The target is a STAS/SEC14 domain-containing protein from Flavobacteriaceae, and the sequence used may be one domain of it: MEKVYSLNFGNLIFYENYVVSIVNEGVEFKKEENDVLLQIARKHFGNIPYGFISYRMYSYSVDPMVYKESSQEENIKAIAIVSSKEVNNLSFEIEKLFFSKELQHFEQLDEAVNWIKNILDSYRPKKAI
The binder is a 72-residue minibinder, and this is the first parent sequence: RRLRRRLRRRLRRKYKKNKKKNKKMLKRIKRKLKENDGGEDEDEILEKAAKNHVFVEGEDLKDLEKKLDEEE

Modelled complex:
């Protein structure tokens, strides 16, 4: 079930097992913002493993320590960055140093969604023969 | 027309400045991690480096630049 949260720092769009985050122009995305995001995600997903997609629609700054905080979330299995901007390759290299789980960059949202779903398949209970 | 060109130049300067900041931050972190011989916790090195934020460029700014170039 899709659900949208409009927050003062951005929008979160929740799907069955992933969330898309679009941070507003000019935001400083820090621990306070990440704490709100994680609180909503815990309420929405419960104990279900999920992926997080950062869709870089607007320009903002991020404290990379939020990725270290997000690494401690048991149910976050992967983070995808969606951007076609060359400068965001540099930001991705920095952010990757702080995130201890699967972190990947894609130019298209569809690619990120597919990658997330493939990773999450490994956490499904195995079916009986 | 003149405002569009001025705005375009402002945006380009902002992006160049942010790209330089990200590049300097990445070089600093990589250098400190390589110089670490196990004496400092890598988490502390990352935390000290993170007092500078990472800058992200949005897709909409490229679309805005494109609109300014296409002038109606």
């Amino acid at each position: 079930m899709e659900k949208v949260y409009s927050l003062n720092f951005g929008n979160l769009i929740f799907y069955e097992n992933y969330v898309v985050s679009i941070v507003n122009e000019g935001v400083e995305f820090k621990k306070e913002e990440n704490d709100v995001l994680l609180q909503i995600a815990r309420k929405h997903f419960g104990n279900i493993p999920y992926g997080f997609i950062s869709y870089r629609m607007y320009s903002y700054s991020v404290d990379p320590m939020v990725y270290k905080e997000s690494s401690q979330e048991e149910n976050i299995k992967a983070i995808a960055i969606v951007s076609s901007k060359e400068v965001n390759n540099l930001s991705f290299e920095i952010e990757k140093l702080f995130f201890s789980k699967e972190l990947q960059h894609f130019e298209q949202l569809d690619e990120a969604v597919n990658w997330i779903k493939n990773i999450l398949d490994s956490y499904r209970p195995k079916k009986a023969i | 027309r003149r405002l569009r060109r001025r705005l375009r130049r402002r945006l380009r300067r902002k992006y160049k400045k942010n790209k330089k900041k990200n590049k300097k931050m990445l070089k600093r972190i990589k250098r400190k991690l390589k110089e670490n011989d196990g004496g400092e916790d890598e988490d502390e090195i990352l935390e000290k480096a993170a007092k500078n934020h990472v800058f992200v460029e949005g897709e909409d700014l490229k679309d805005l630049e494109k609109k300014l170039d296409e002038e109606e």

The site on the target has three parts. One is the strand Y60, S61 and V62, with the loop residues R56 to S59 leading into it. Another is a pair of helical patches, one around P64, M65 and K68, the other running from L90 to F98. The third is the set of loops holding E25, S83, S84, V87 and N88. The binder answers with three helices and one short strand, V54 to V56, which lies between its second and third helices and pairs with the target's strand through backbone hydrogen bonds. All structures here are models and every effect on binding is a computed estimate; nothing has been tested at the bench. Each design below is compared with the parent sequence, meaning the best design so far.

The first design is N22L/K30Y/E47Q, with two changes on helix 1 and one on helix 2. It is predicted to be damaging. In the parent sequence, the binder's N22 rests against the target's I94 and its E47 against the target's M65, while K30 has no steady partner. The new model does not settle on a clear placement, so no new contacts can be read, and the three changes cannot be told apart.

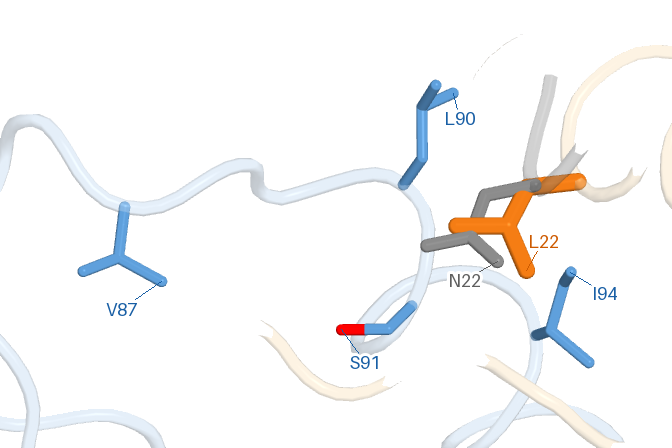
Close-up of N22L, with the old side chain in gray, the new one in orange and target residues V87, L90, S91 and I94 in blue. In every panel, a dashed line is a polar contact in that particular model; the text follows the consensus of the predictions, so the two can differ.

Next comes L26A/E59H, one change in the middle of helix 1 and one at the start of helix 3. This design comes out behind in the prediction. The parent's L26 covers the target's E93 and I94. Its E59 touches M57 and S84, and its side chain hydrogen-bonds to S84. Alanine is much smaller than leucine, so lost cover over I94 may contribute, but the new pose is uncertain and the share of each change is unknown.

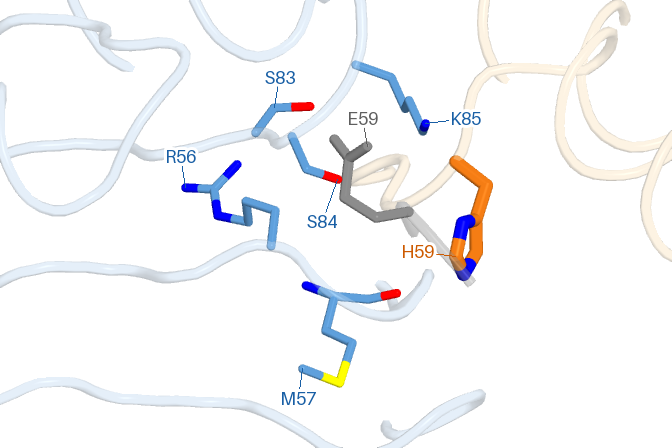
Close-up of E59H, with target residues R56, M57, S83, S84 and K85.

The design K19E/L26D/E57D adds an acid on helix 1, replaces a leucine with another, and shortens an acid in the loop before helix 3. It is computed to be strongly unfavorable. Before the changes, K19 only grazes the target's L90, L26 lies against E93 and I94, and E57 touches V87. A likely contributor is L26D, which brings a negative charge towards the target's negative E93. The new interface is not resolved well enough to check this.

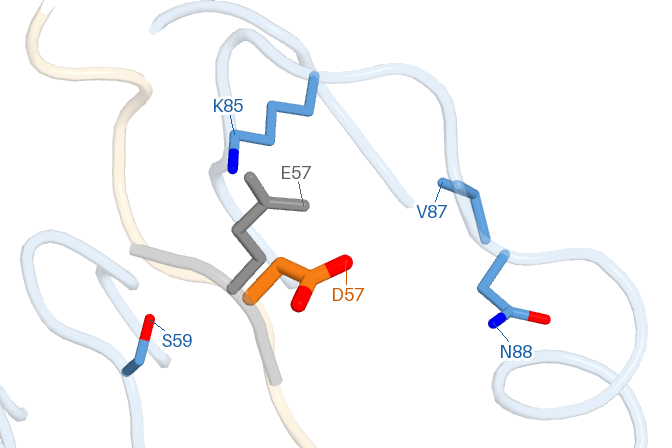
Close-up of E57D, with target residues S59, K85, V87 and N88.

H53I/V56A changes the loop just before the binder's strand and the strand's last residue. The design is predicted to be very damaging. The parent's H53 reaches E28, K30, S61, V62 and D63 and hydrogen-bonds to S61, while V56 lies against R56 and Y60 of the target. Isoleucine cannot make a side-chain hydrogen bond, and alanine offers less surface than valine. Either loss could matter, and the model gives no dependable new contacts to separate them.

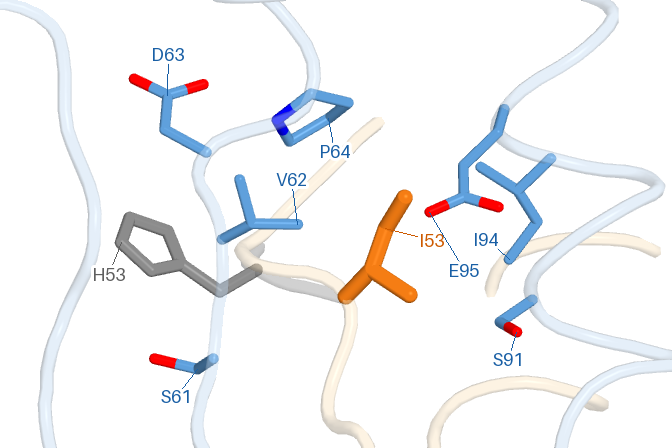
Close-up of H53I, with target residues S61, V62, D63, P64, S91, I94 and E95.

In A50N/H53R/F55D, a small helix 2 residue becomes polar, the loop histidine becomes arginine, and the strand's phenylalanine becomes aspartate. This one falls far behind in the prediction. A50 sits against the target's P64, M65 and F98, a largely nonpolar patch, and F55 lies on S61. Putting polar asparagine in that patch is a plausible cost, though the three changes arrive together and the resulting pose is unclear.

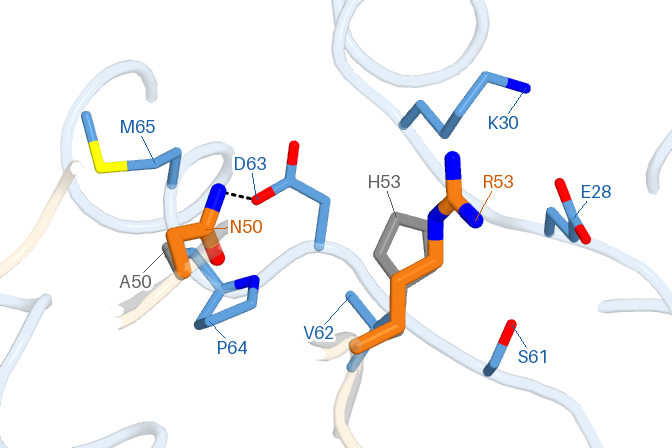
Close-up of H53R and A50N, with target residues E28, K30, S61, V62, D63, P64 and M65.

K14R/H53P swaps one positive side chain for another on helix 1 and puts proline in the loop. It comes out ahead in the prediction and becomes the parent sequence. R14 keeps the salt bridge to the target's E25. P53 keeps only the contact with S61, giving up the hydrogen bond and the other neighbors of H53, while the binder's Y15 gains contact with V87. The contact list does not clearly explain the gain; proline's rigidity in a loop is one possibility.

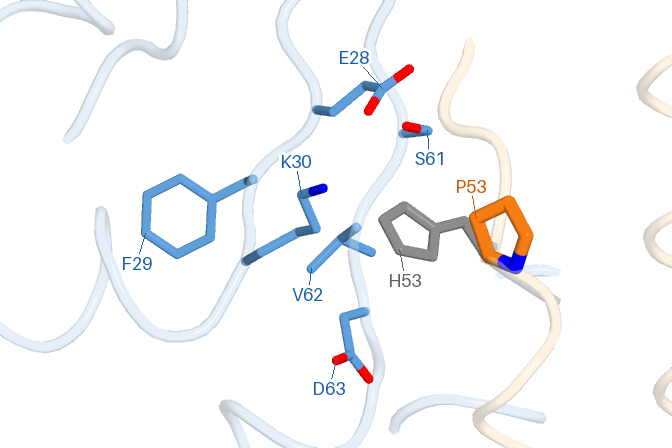
Close-up of H53P, with target residues E28, F29, K30, S61, V62 and D63.

From this parent, D43N/F55L/E57V removes two acids and trims an aromatic residue. The design is computed to be far less favorable. D43, on helix 2, forms a salt bridge with the target's K68; F55 covers S61; E57 touches V87, and its backbone hydrogen-bonds to N88. Asparagine has no charge to offer K68, which may be part of the cost. No confident arrangement emerges for the new side chains.

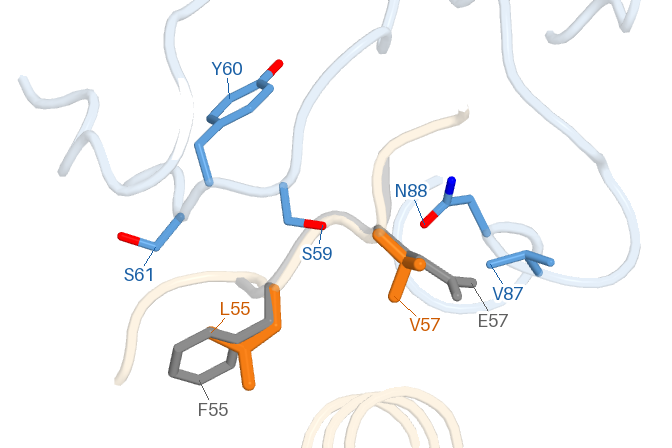
Close-up of E57V and F55L, with target residues S59, Y60, S61, V87 and N88.

D43N/E47V changes two helix 2 positions that face the target's first helical patch. It is predicted to be damaging, and here the new contacts can be read. N43 still touches K68 and hydrogen-bonds to S71, but the salt bridge is gone. V47 reaches more of the target than E47 did: P64, M65, K68 and F98. The binder's E44 even picks up a salt bridge with K68. Elsewhere, Y15 leaves V87, A50 leaves F98 and V54 leaves V62. These losses may outweigh the gains, a reminder that a locally fuller contact can accompany a poorer design.

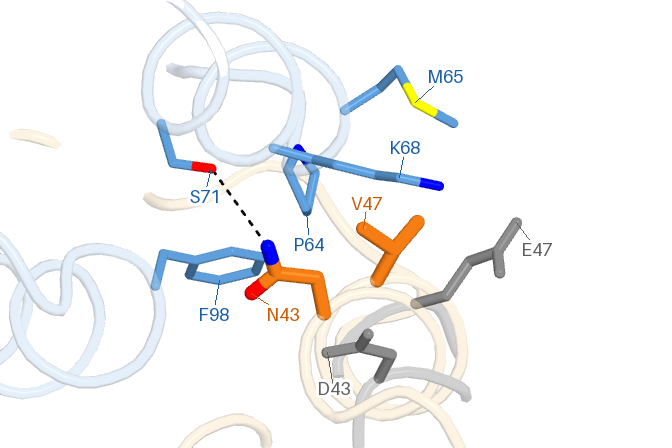
Close-up of E47V and D43N, with target residues P64, M65, K68, S71 and F98.

R1S/K16E/E59I follows. The design is predicted to be advantageous and is carried forward. Neither position 1 nor position 16 has a steady target contact before or after. E59 had backbone hydrogen bonds with R56 and M57, and its side chain bonded to S83 and S84; I59 shows only a faint touch on M57. On paper that is a loss, so the contacts do not explain the result, and no single change can claim it.

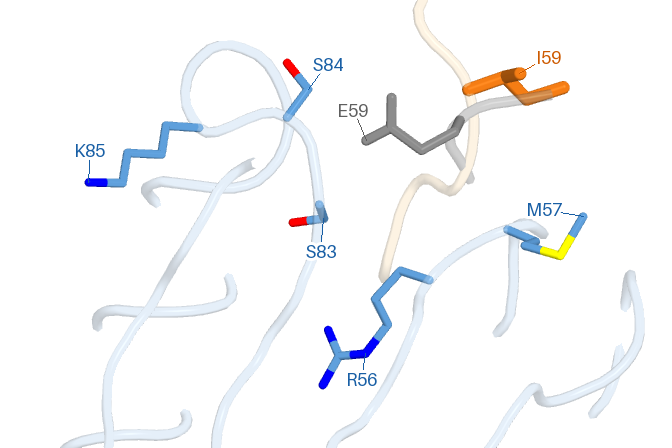
Close-up of E59I, with target residues R56, M57, S83, S84 and K85.

R14H/N52L/V56S touches helix 1, the loop and the strand. It is computed to be strongly unfavorable. R14 holds a salt bridge with E25 and a hydrogen bond to S59, N52 just reaches P64, and V56 lies on R56 and Y60. Serine is smaller and more polar than valine, and histidine is a less dependable positive charge than arginine. Either could hurt, but the model does not fix the new interface.

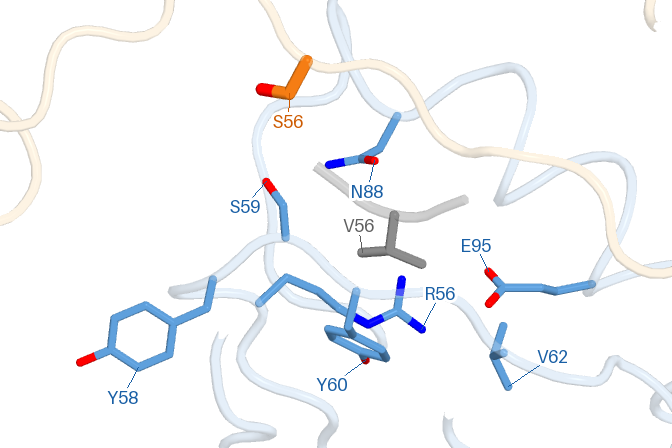
Close-up of V56S, laid onto the earlier design's pose, with target residues R56, Y58, S59, Y60, V62, N88 and E95.

With L46V/N52D/V56Y, a helix 2 leucine gets smaller and the strand valine becomes a bulky aromatic. The design lands far behind in the prediction. L46 covers the target's L97 and F98, and valine has less surface to do so. Tyrosine at 56 may simply be too large for a place where valine fits. The new contacts are not resolved, so both ideas stay open.

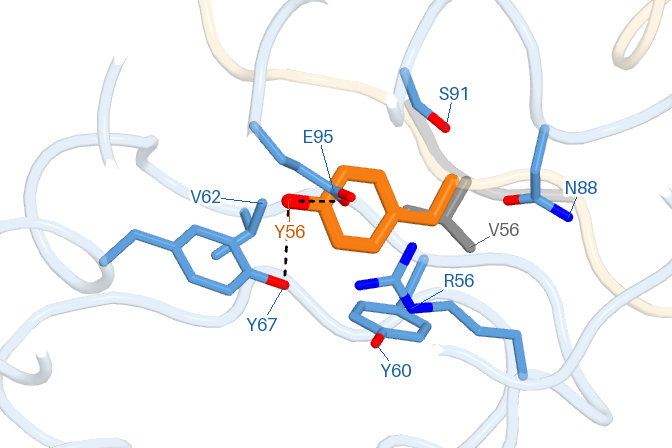
Close-up of V56Y, with target residues R56, Y60, V62, Y67, N88, S91 and E95.

L46V/V56Y/E57Y keeps two of those changes and replaces the neighboring glutamate instead of N52. It, too, is predicted to be very damaging. In the parent, E57 hydrogen-bonds to S59, touches V87 and uses its backbone to bond N88. Size at 56 and lost cover at 46 remain candidate reasons, now joined by a tyrosine in place of an acid, and again the model offers no clear pose.

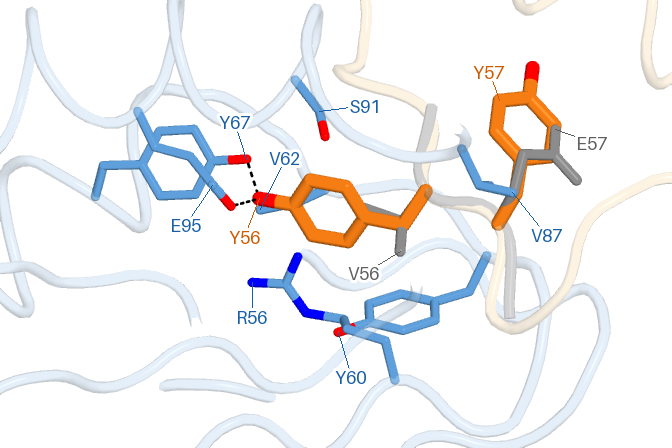
Close-up of V56Y and E57Y, with target residues R56, Y60, V62, Y67, V87, S91 and E95.

K62V is a single change on helix 3, so its effect can be read directly. It comes out ahead in the prediction and joins the parent sequence. K62 has no steady target contact, whereas V62 rests on the target's S84. The binder's I59 and D60 both gain contact with M57, while R14 loses its hydrogen bond to S59 and G58 loses a backbone bond with Y58. The likely reason is that a compact nonpolar side chain makes use of a spot where lysine found no partner.

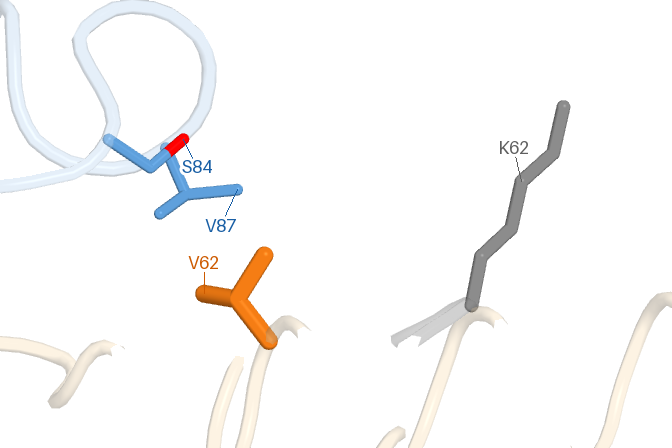
Close-up of K62V, with the old binder laid onto the new pose and target residues S84 and V87.

K19H/L61S/E65L makes one change on helix 1 and two on helix 3. This design is computed to be favorable and is carried forward. H19 stays against the target's L90, as K19 did; S61 grazes S59, as L61 did; position 65 has no steady contact either way. R14 regains its hydrogen bond to S59, and K23 now meets L90. These shifts are modest, and the credit cannot be divided among the three.

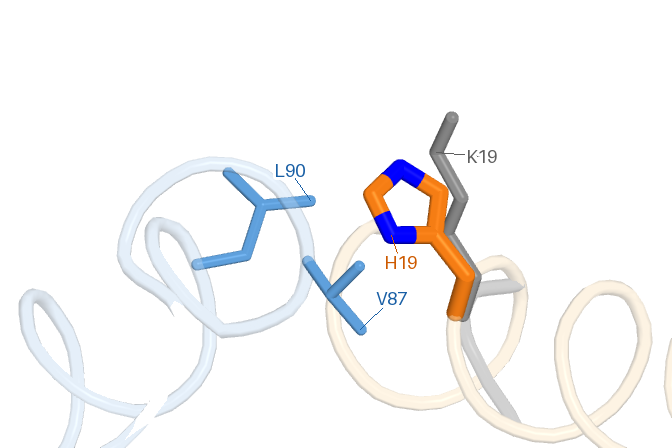
Close-up of K19H, with target residues V87 and L90.

P53Y/D60F/S61N puts a large aromatic in the loop and changes two neighbors on helix 3. It comes out behind in the prediction, despite a richer list of contacts. Y53 reaches E28, K30, S61, V62 and D63, where P53 met only S61. N61 hydrogen-bonds to E25 and S59. F60 keeps the backbone bond with M57 but loses touch with Y58. The contacts do not explain the deficit.

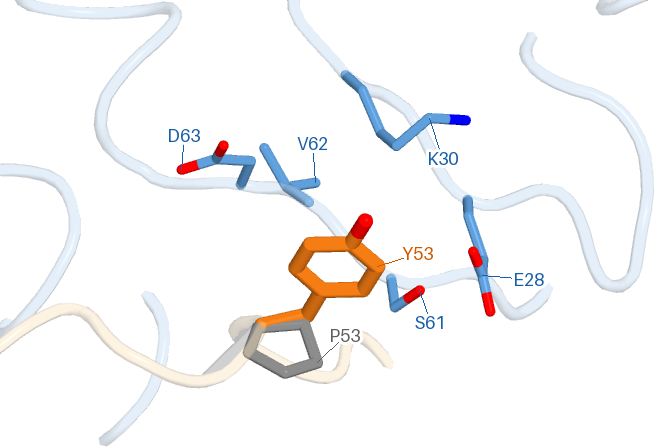
Close-up of P53Y, with target residues E28, K30, S61, V62 and D63.

L26E, on its own, tests a charge in the middle of helix 1. It is predicted to be very damaging. E26 still touches E93 and I94, and N22 and K30 even gain contacts along the same target helix, though E57 loses its backbone bond to N88. The probable trouble is charge: a negative side chain now sits close to the target's negative E93.

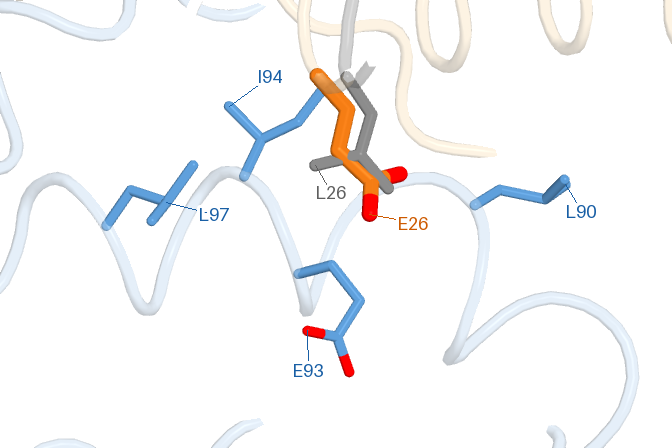
Close-up of L26E, with target residues L90, E93, I94 and L97.

L26F/D43Y/N52H is predicted to be tolerated, roughly level with the parent sequence, which stays as it is. F26 spreads over L90, E93, I94 and L97. Y43 gives up the salt bridge with K68 but touches K68 and F98 and hydrogen-bonds to S71. H52 still only brushes P64. Against this, K30 loses its salt bridge with E93 and M25 its contact with P64. Gains and losses may balance, since a large nonpolar residue at 26 suits this patch.

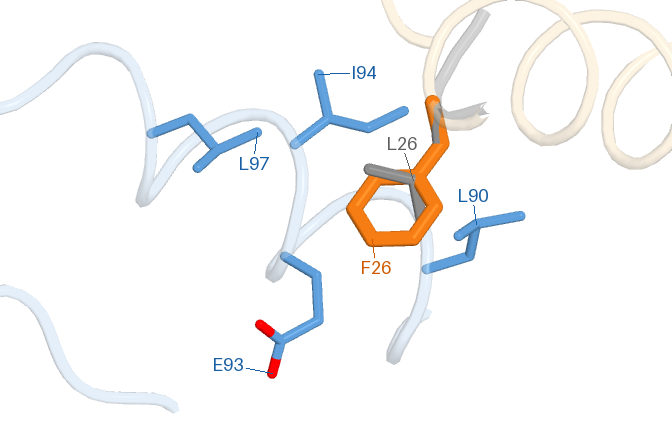
Close-up of L26F, with target residues L90, E93, I94 and L97.

D60E lengthens an acid on helix 3 and nothing else. The change is computed to be neutral, so the parent sequence again stands. E60 keeps the backbone bond with M57 and the contact with Y58, losing only the side chain's touch on M57. Keeping the same charge probably explains the small effect.

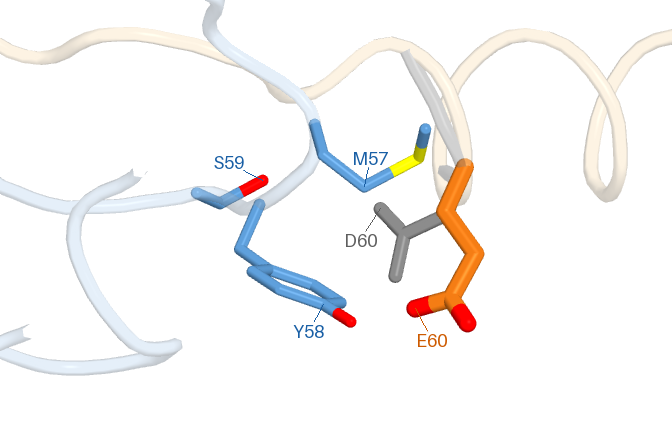
Close-up of D60E, with target residues M57, Y58 and S59.

The best design overall is the parent left standing here, which carries R1S, K14R, K16E, K19H, H53P, E59I, L61S, K62V and E65L and is predicted to be far ahead of the starting design: SRLRRRLRRRLRRRYEKNHKKNKKMLKRIKRKLKENDGGEDEDEILEKAAKNPVFVEGIDSVDLLKKLDEEE

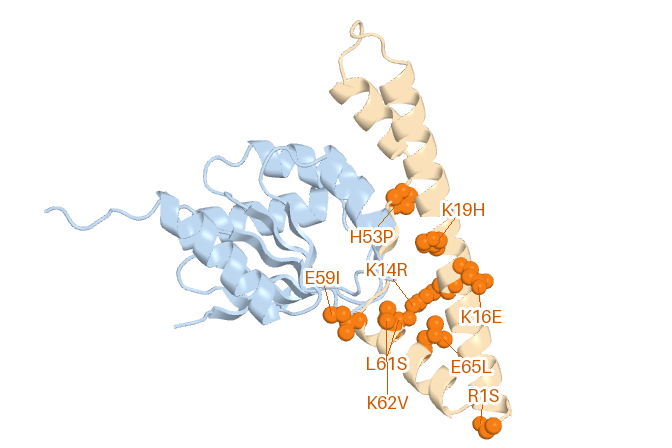
The whole final complex, with the target in pale blue, the binder in pale orange and the side chains that differ from the start as orange spheres.

What, then, does this target want from a binder? Along helix 1, the predictions favor a large nonpolar side chain at 26, facing I94 and E93. Leucine serves, and phenylalanine is tolerated in company; glutamate alone is very damaging, and the designs with aspartate or alanine also fall behind. Position 14 favors a positive charge for E25, with arginine in the best design.

On helix 2, the predictions lean towards keeping L46 over L97 and F98 and the small A50 beside P64, M65 and F98. D43 pairs with K68, and both designs with asparagine there fall behind, though tyrosine is tolerated in company. In the strand, V56 is best left alone: alanine, serine and tyrosine all appear only in designs that do far worse, but never by themselves. The same caution covers F55 and E57. Proline is the favored residue seen at 53, where isoleucine, arginine and tyrosine all sit in losing designs.

On helix 3, valine at 62 is the clearest gain, since it was tried alone. Isoleucine at 59 belongs to a favorable set, and an acid of either length is accepted at 60. Above all, avoid negative charge near E93, and do not judge a design by its number of contacts: some designs here gain contacts and still come out behind.